# Fitting an antibody to a Cytophagales glyoxalase-family protein

How does an antibody grip a surface where tyrosine rings lie beside acidic side chains? Rings favor burial, while charges are costly to take out of water. This site on a glyoxalase/fosfomycin resistance/dioxygenase domain-containing protein from Cytophagales presents both.

Target: MKLETIVPNLMVEDVRQTINYYHGVLGFDTVSVLPESGDELDWARVKKGNVEIMFQSEDSLKKDIPELRDEEPGGGLTLFIKMTGVNEYYDYLYTSSDVVDHIKDTHYGMREFTIRDVNGYYLTFAEEIS

Starting antibody Fv: VH: QVQLQESGPGLVKPSETLSLTCTVSGFSVDDANWHWVRQAPGKGLEWLGVINSTGITNYNTPFTSRLTISVDTSKNQFSLKLSSVTAADTAVYYCARQTIEAIGHWGQGTLVTVSS VL: EIVLTQSPDFQSVTPKEKVTITCRASQSIETNLHWYQQKPDQSPKLLIKHASELESGIPSRFSGSGSGTDFTLTINSLEAEDAATYYCQQLYDKPITFGQGTKLEIK

Structure prediction before any mutation:
């Protein structure tokens, strides 16, 4: 038995708005959507390099997992995303993003910054200082 | 090869609106952050503002009431409008492109003189 | 607003000498400091990214160092073509700001 990868599936209010934000602000590419036609999406998957994230509408996800009925988008989950080129990414993002922690070198050997996305999820982008 | 070319009137009367266009060739105007920077004759560089690919703008504080930056995707252009100009707005105006992978792509600049 | 203060404002320099230009930020900007060169009647040209990363195509006689609030651009063995005005720029926080410039002249 071997676990291969993990892909977060985040509850969002508006899937179309979310993928537009991830493409236009964060530079992710949309690789799949459901339904494949129409304006209103239930689900989408985005990718940048080896990093994939999925988004599902609140209504669709609560139908699939009814135990989530009392939860709201933007819960207590944060995403820690390892990358290269963190300086360039910060230069690009900070004028259009909700930066909650400015770029800095940490005591644990990472150069990192944190943003809050359009749905209130916190993403930390981090590069090893070597 | 990305090319940036500023264009617009070289002379603008006081109290009128300064209007400039940056024409982009080689890439889509939708794929970058777009900046305006100016330089008064004999002076240093002053950042005016930026617009991103989703239409989010950020303007330098002195210009928030007078400055509008916008994008026209059908013409592959972005533009600057600066209202209520005075002689202090006489400068060379530069447009600049910023992507995730690259910075430092500037147009050649265009001089705008504010005079009656 | 993060104020960048360059020193000196002006320097007359002799070819082949080492030249040092400084930039001081009013608060820590980590390493988010870039250096530009501007020759008369030209647009600015990027030299150094993130305090010390030499831009592709820039001669190795240019180097940058520093972090936090104090930054240095160094030209090792100045050439006549290096006569220009040099600007530091920060991309750490809004608004984007530049130093006031340092003009280098030959002689």

All structures and binding outcomes here are predicted, not measured. Numbering is sequential along each chain. Antibody residues are marked VH or VL, and unmarked residues are the target's. Each mutant is compared with the parent sequence, the best design so far.

## VH A102G

Problem: What does removing a CDR-H3 methyl group through VH A102G do?

Solution: Predicted affinity increases greatly, and this mutant becomes the parent sequence. Neither residue steadily contacts the target, although VH I56 now meets S96. The contacts hardly explain the gain; glycine may ease the loop's conformation.

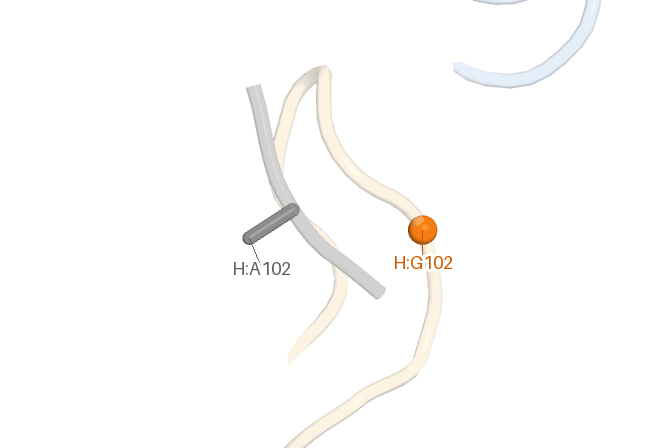
VH A102G, with the old binder laid onto the new pose; close-ups show old side chains gray, new ones orange and any target residues blue. Only one of the repeated predictions is pictured each time, with dashes for its possible hydrogen bonds; the description keeps to bonds found in a majority of the models.

## VH N33Y, VL N32K, VL Y92V

Problem: How do VH N33Y, VL N32K and VL Y92V fare together?

Solution: They come out far behind in the prediction. The pose changes, with the new tyrosine hydrogen-bonding to D98 and the lysine forming a salt bridge with D91. These gains apparently cannot replace VL Y92's hold on Y90, H102 and I103 or VH N33's bond to the Y92 backbone.

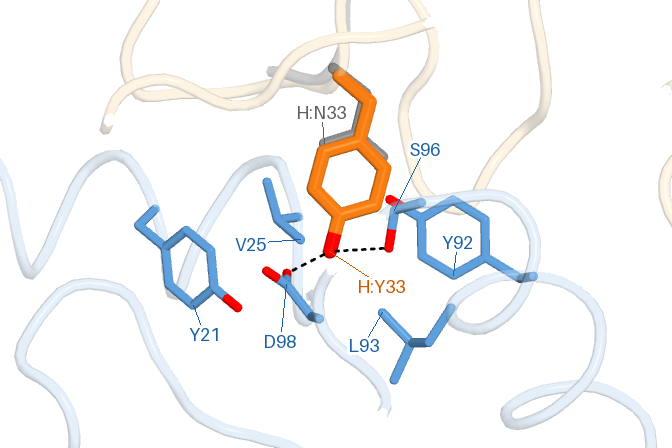
VH N33Y near V25, Y92, S96 and D98, with the old binder laid onto the new pose.

## VH Q98L, VL N32T

Problem: What follows from pairing VH Q98L with VL N32T?

Solution: Predicted affinity decreases sharply. Leucine rests against Y92 and threonine against Y90, but the original residues' hydrogen bonds to D91 vanish, as does VL D93's to Y94. New packing around Y94 seems insufficient compensation.

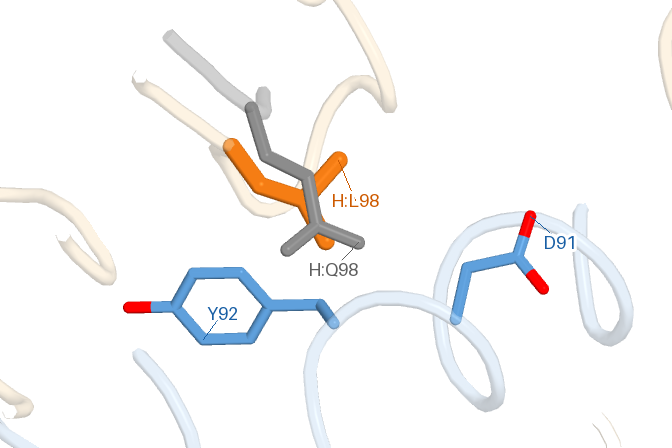
VH Q98L beside D91 and Y92.

## VH N52I, VL E30M, VL H50L

Problem: Do the nonpolar replacements VH N52I, VL E30M and VL H50L suit this surface?

Solution: The mutant comes out behind in the prediction. Isoleucine adds contact with V25, methionine moves from K104 to I103 and R111, and leucine keeps N87 and E88 but releases D91. No single replacement can be blamed.

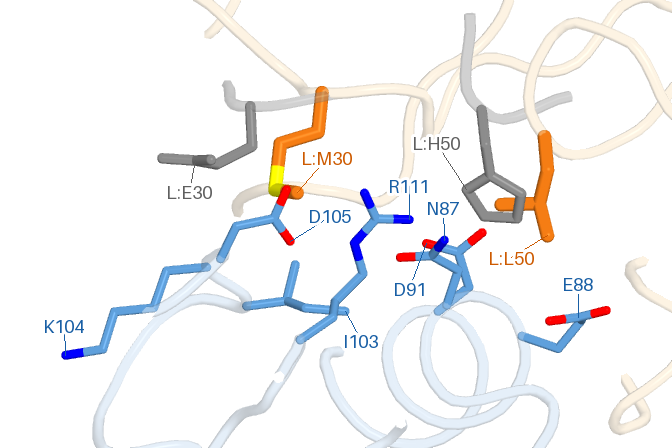
VL H50L and VL E30M near N87, E88, D91, I103, K104 and R111.

## VH Q98D

Problem: What happens when VH Q98D puts an acid in CDR-H3?

Solution: Predicted affinity decreases greatly. The shorter aspartate loses glutamine's hydrogen bond to the D91 backbone and only grazes Y92. Its negative charge may also be unwelcome near D91.

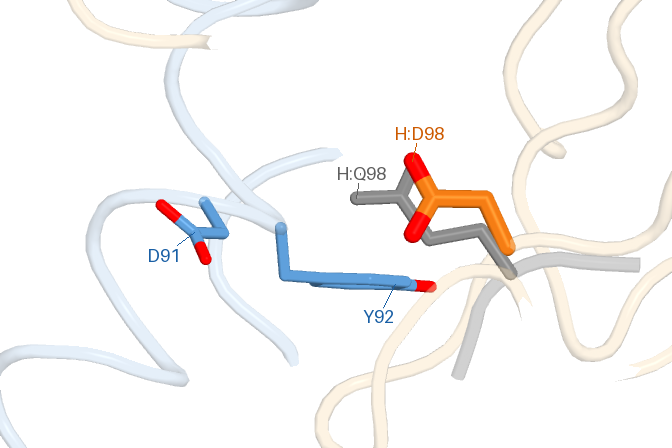
VH Q98D beside D91 and Y92.

## VH T99W, VL E53R, VL Y92K

Problem: What is the effect of VH T99W, VL E53R and VL Y92K?

Solution: This mutant falls far behind in the prediction, with no reliable placement on the target. Arginine could in principle relieve repulsion between VL E53 and E88, but lysine removes the ring that covers H102 and I103. The cause remains uncertain.

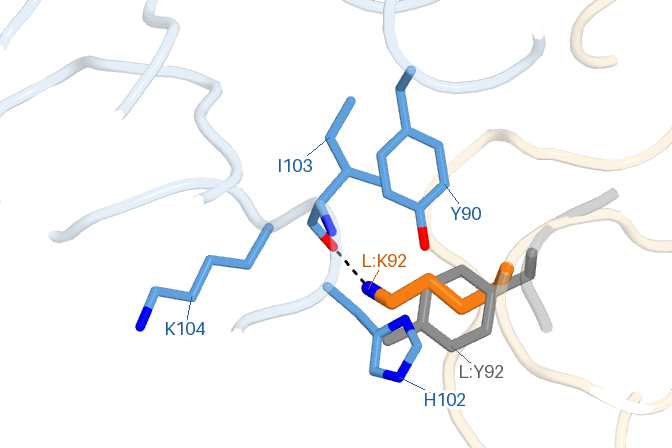
VL Y92K with Y90, H102, I103 and K104.

## VH N52V, VH I56Q, VH T99Y

Problem: How does the design respond to VH N52V, VH I56Q and VH T99Y?

Solution: Predicted affinity decreases steeply, and the complex cannot be modelled confidently. In the parent sequence, VH N52 and VH I56 both touch S96. Disturbing them may matter, as may the added bulk at VH 99, a feature shared with the previous mutant.

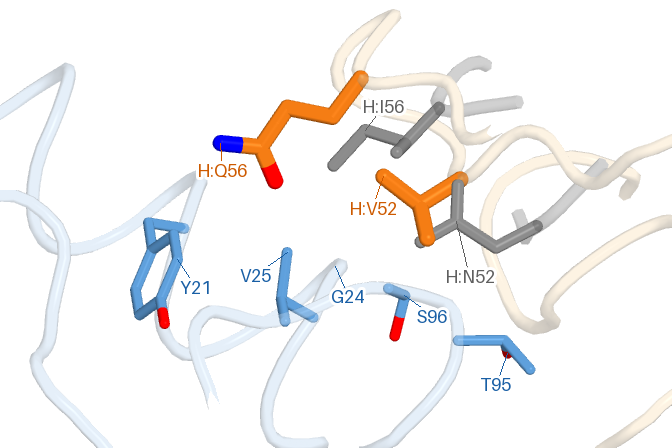
VH N52V and VH I56Q with G24, V25, T95 and S96.

## VH Q98L, VL N32T, VL I96P

Problem: What if VH Q98L and VL N32T are joined by VL I96P?

Solution: Predicted affinity increases, and all three enter the parent sequence. Leucine lies against D91, and threonine only brushes I103. Where isoleucine skimmed T95, the CDR-L3 proline nestles against Y94 and T95, and framework VH W47 also reaches T95.

The other two replacements fare poorly alone, so proline makes the difference in this combination, perhaps by shaping the loop to the end of the target's helix.

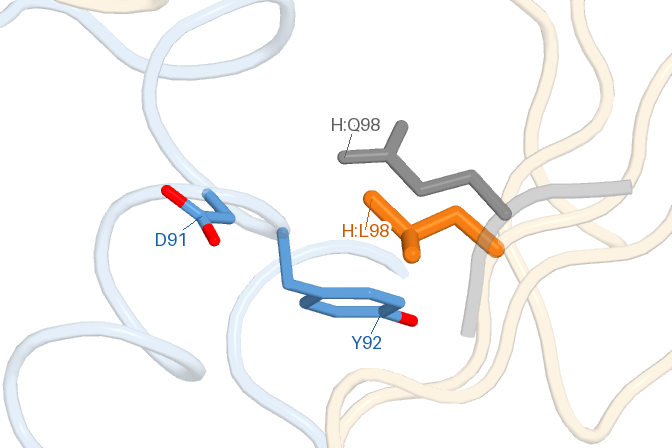
VH Q98L beside D91 and Y92.

## VH G102K

Problem: Does a positive charge from VH G102K suit CDR-H3?

Solution: It comes out far behind in the prediction. Glycine sits at the edge of E88, yet lysine finds no steady partner, and VH L98 loses D91. With alanine also trailing glycine, this position probably needs minimal bulk or a flexible backbone.

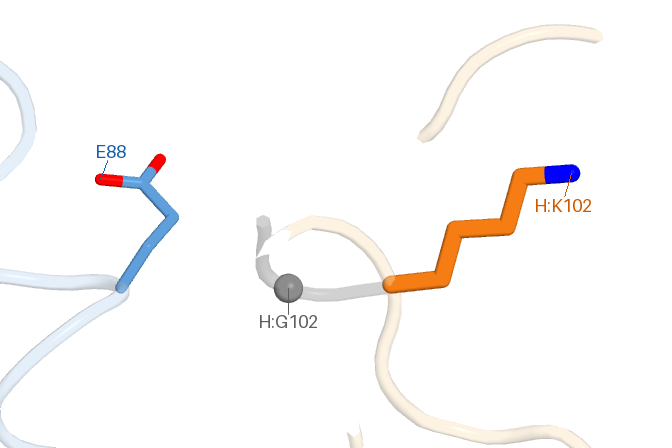
VH G102K near E88.

## VH N33S, VL K94H

Problem: Where do VH N33S and VL K94H leave the design?

Solution: It lands far behind in the prediction, without a trustworthy binding geometry. In the parent sequence, VH N33 bonds to the backbone of Y92 and VL K94 to that of S97. Shorter side chains may not reach.

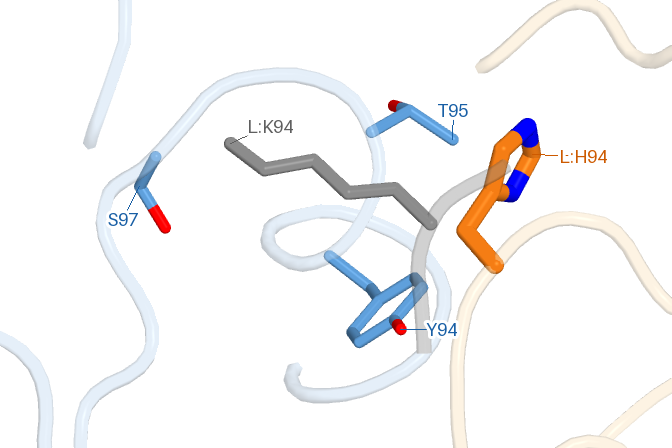
VL K94H with Y94, T95 and S97.

## VH N52Q, VH I100L

Problem: What comes of the conservative pair VH N52Q and VH I100L?

Solution: Predicted affinity decreases. Glutamine bonds to S96 instead of the G24 backbone, while leucine keeps Y89 and Y92 but loses G27. VL K94's bond to S97 also disappears, so several losses may contribute.

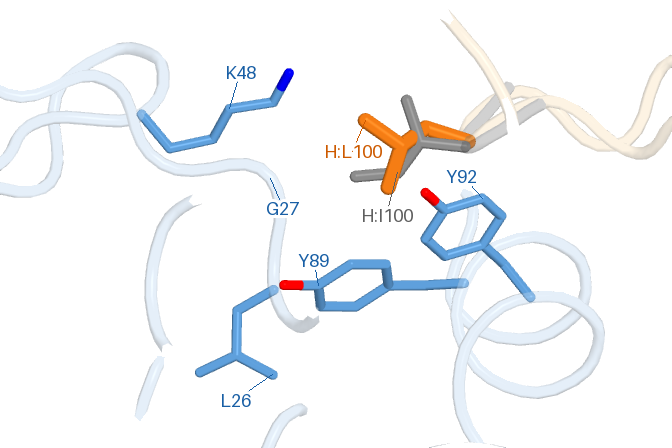
VH I100L near G27, Y89 and Y92.

## VL K94I

Problem: How does VL K94I in CDR-L3 fare alone?

Solution: Predicted affinity decreases greatly, and no dependable pose emerges. Lysine lays its carbon chain against T95 and bonds to the S97 backbone. Isoleucine lacks that reach and polar tip, which probably explains the loss.

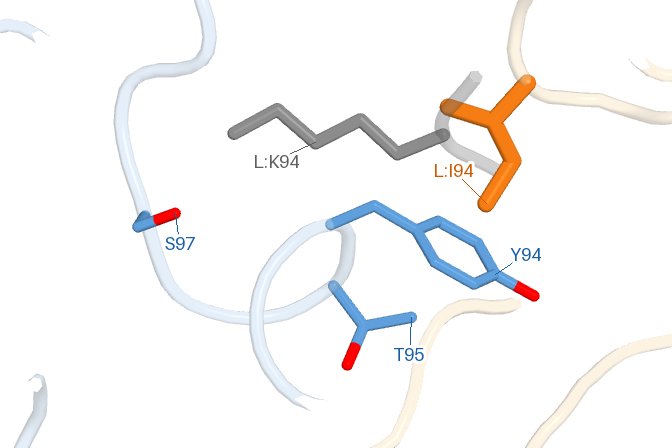
VL K94I with Y94, T95 and S97.

## VL Y92R, VL D93T

Problem: What do the neighboring replacements VL Y92R and VL D93T do?

Solution: They come out behind in the prediction. Arginine preserves the backbone bond to Y90 and adds one to the I103 backbone. Both residues still touch H102, but losing VL D93's hydrogen bond to it, and VL K94's to S97, may outweigh the gain.

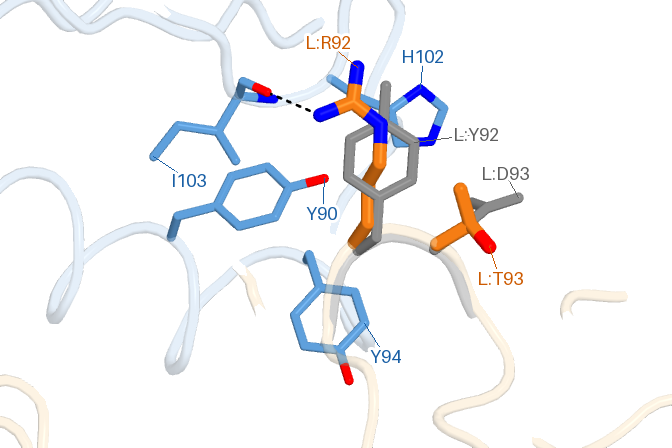
VL Y92R and VL D93T near Y90, Y94, H102 and I103.

## VH L98Y, VL P96L

Problem: How do the larger side chains of VH L98Y and VL P96L fit?

Solution: Predicted affinity decreases sharply. Tyrosine makes only glancing contact with D91 and Y92. Leucine retains proline's partners, Y94 and T95, but VH W47 loses T95 and VH N52 loses G24, suggesting that extra bulk shifts the interface.

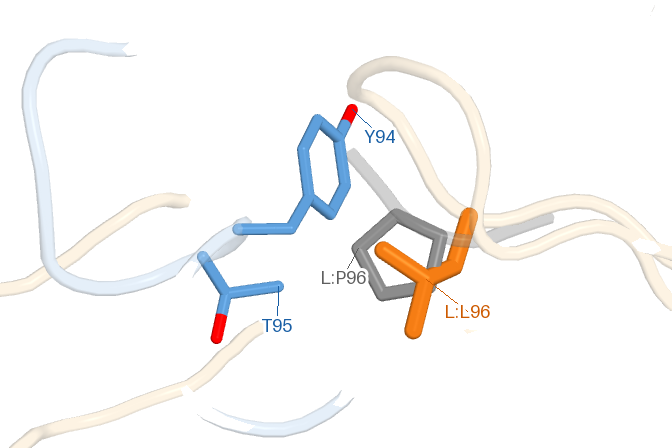
VL P96L beside Y94 and T95.

## VH V50H, VH I100L

Problem: What results from combining VH V50H with VH I100L?

Solution: The pair comes out far behind in the prediction. Histidine adds hydrogen bonds to T95 and S96, but nearby VH W47, VH N52 and VH I56 lose packing, possibly through crowding. Leucine again gives up G27.

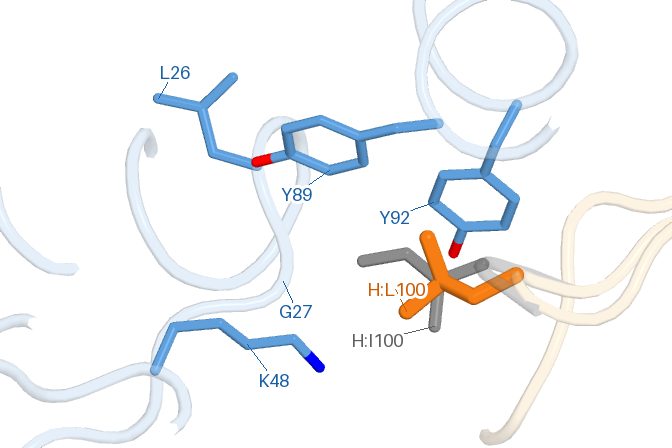
VH I100L near G27, Y89 and Y92.

## VL H50Y, VL L91F

Problem: Do the aromatic replacements VL H50Y and VL L91F suit the site?

Solution: Predicted affinity increases, and both are kept. Phenylalanine adds Y90 to leucine's contacts with D91 and Y94. Tyrosine lies against N87 and E88, giving up histidine's hydrogen bond to D91, while VL H34 gains one. VL E53 also no longer sits near the like charge of E88. Either replacement, or both, may be responsible.

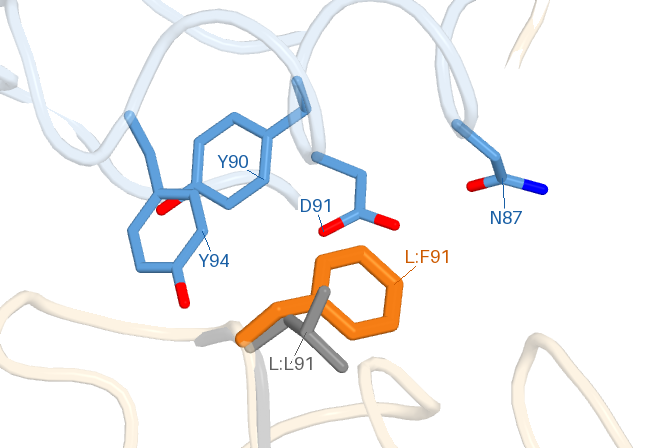
VL L91F near N87, Y90, D91 and Y94.

## What this target wants

The best design in the prediction, far ahead of the start, carries VH Q98L, VH A102G, VL N32T, VL H50Y, VL L91F and VL I96P.

Final sequence: VH: QVQLQESGPGLVKPSETLSLTCTVSGFSVDDANWHWVRQAPGKGLEWLGVINSTGITNYNTPFTSRLTISVDTSKNQFSLKLSSVTAADTAVYYCARLTIEGIGHWGQGTLVTVSS VL: EIVLTQSPDFQSVTPKEKVTITCRASQSIETTLHWYQQKPDQSPKLLIKYASELESGIPSRFSGSGSGTDFTLTINSLEAEDAATYYCQQFYDKPPTFGQGTKLEIK

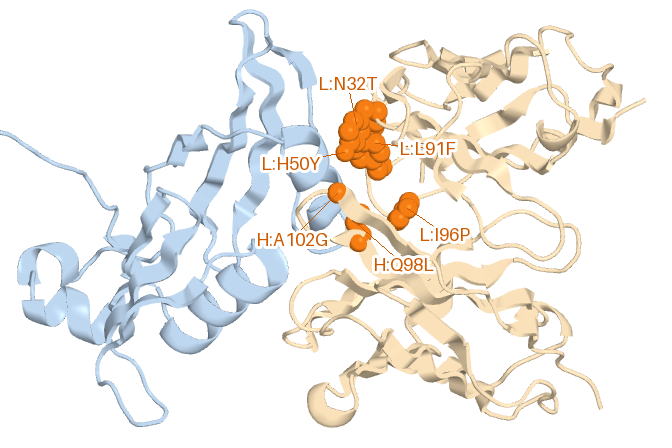
The final complex, with the target pale blue, the binder pale orange and side chains that differ from the start as orange spheres.

The predictions favor closely fitted rings and nonpolar side chains along the helix from N87 to Y94: VH I100 against Y89 and Y92, VL P96 combined with VH L98 and VL T32, and VL F91 together with VL Y50. They also favor glycine at VH 102, despite its minimal contact.

Around that core, they favor polar groups that reach the target's backbone, from VH N33, VH N52, VH N58 and especially VL K94. VL H34 supplies a partner for D91, while the ring of VL Y92 and the acid of VL D93 hold H102.

They disfavor alanine or lysine at VH 102, aspartate at VH 98 and isoleucine at VL 94. Bulk at VH 50 or VH 99 and loss of the VL Y92 ring also look risky, though these appear only in combinations. An added hydrogen bond or salt bridge seems worth little when the surrounding fit suffers.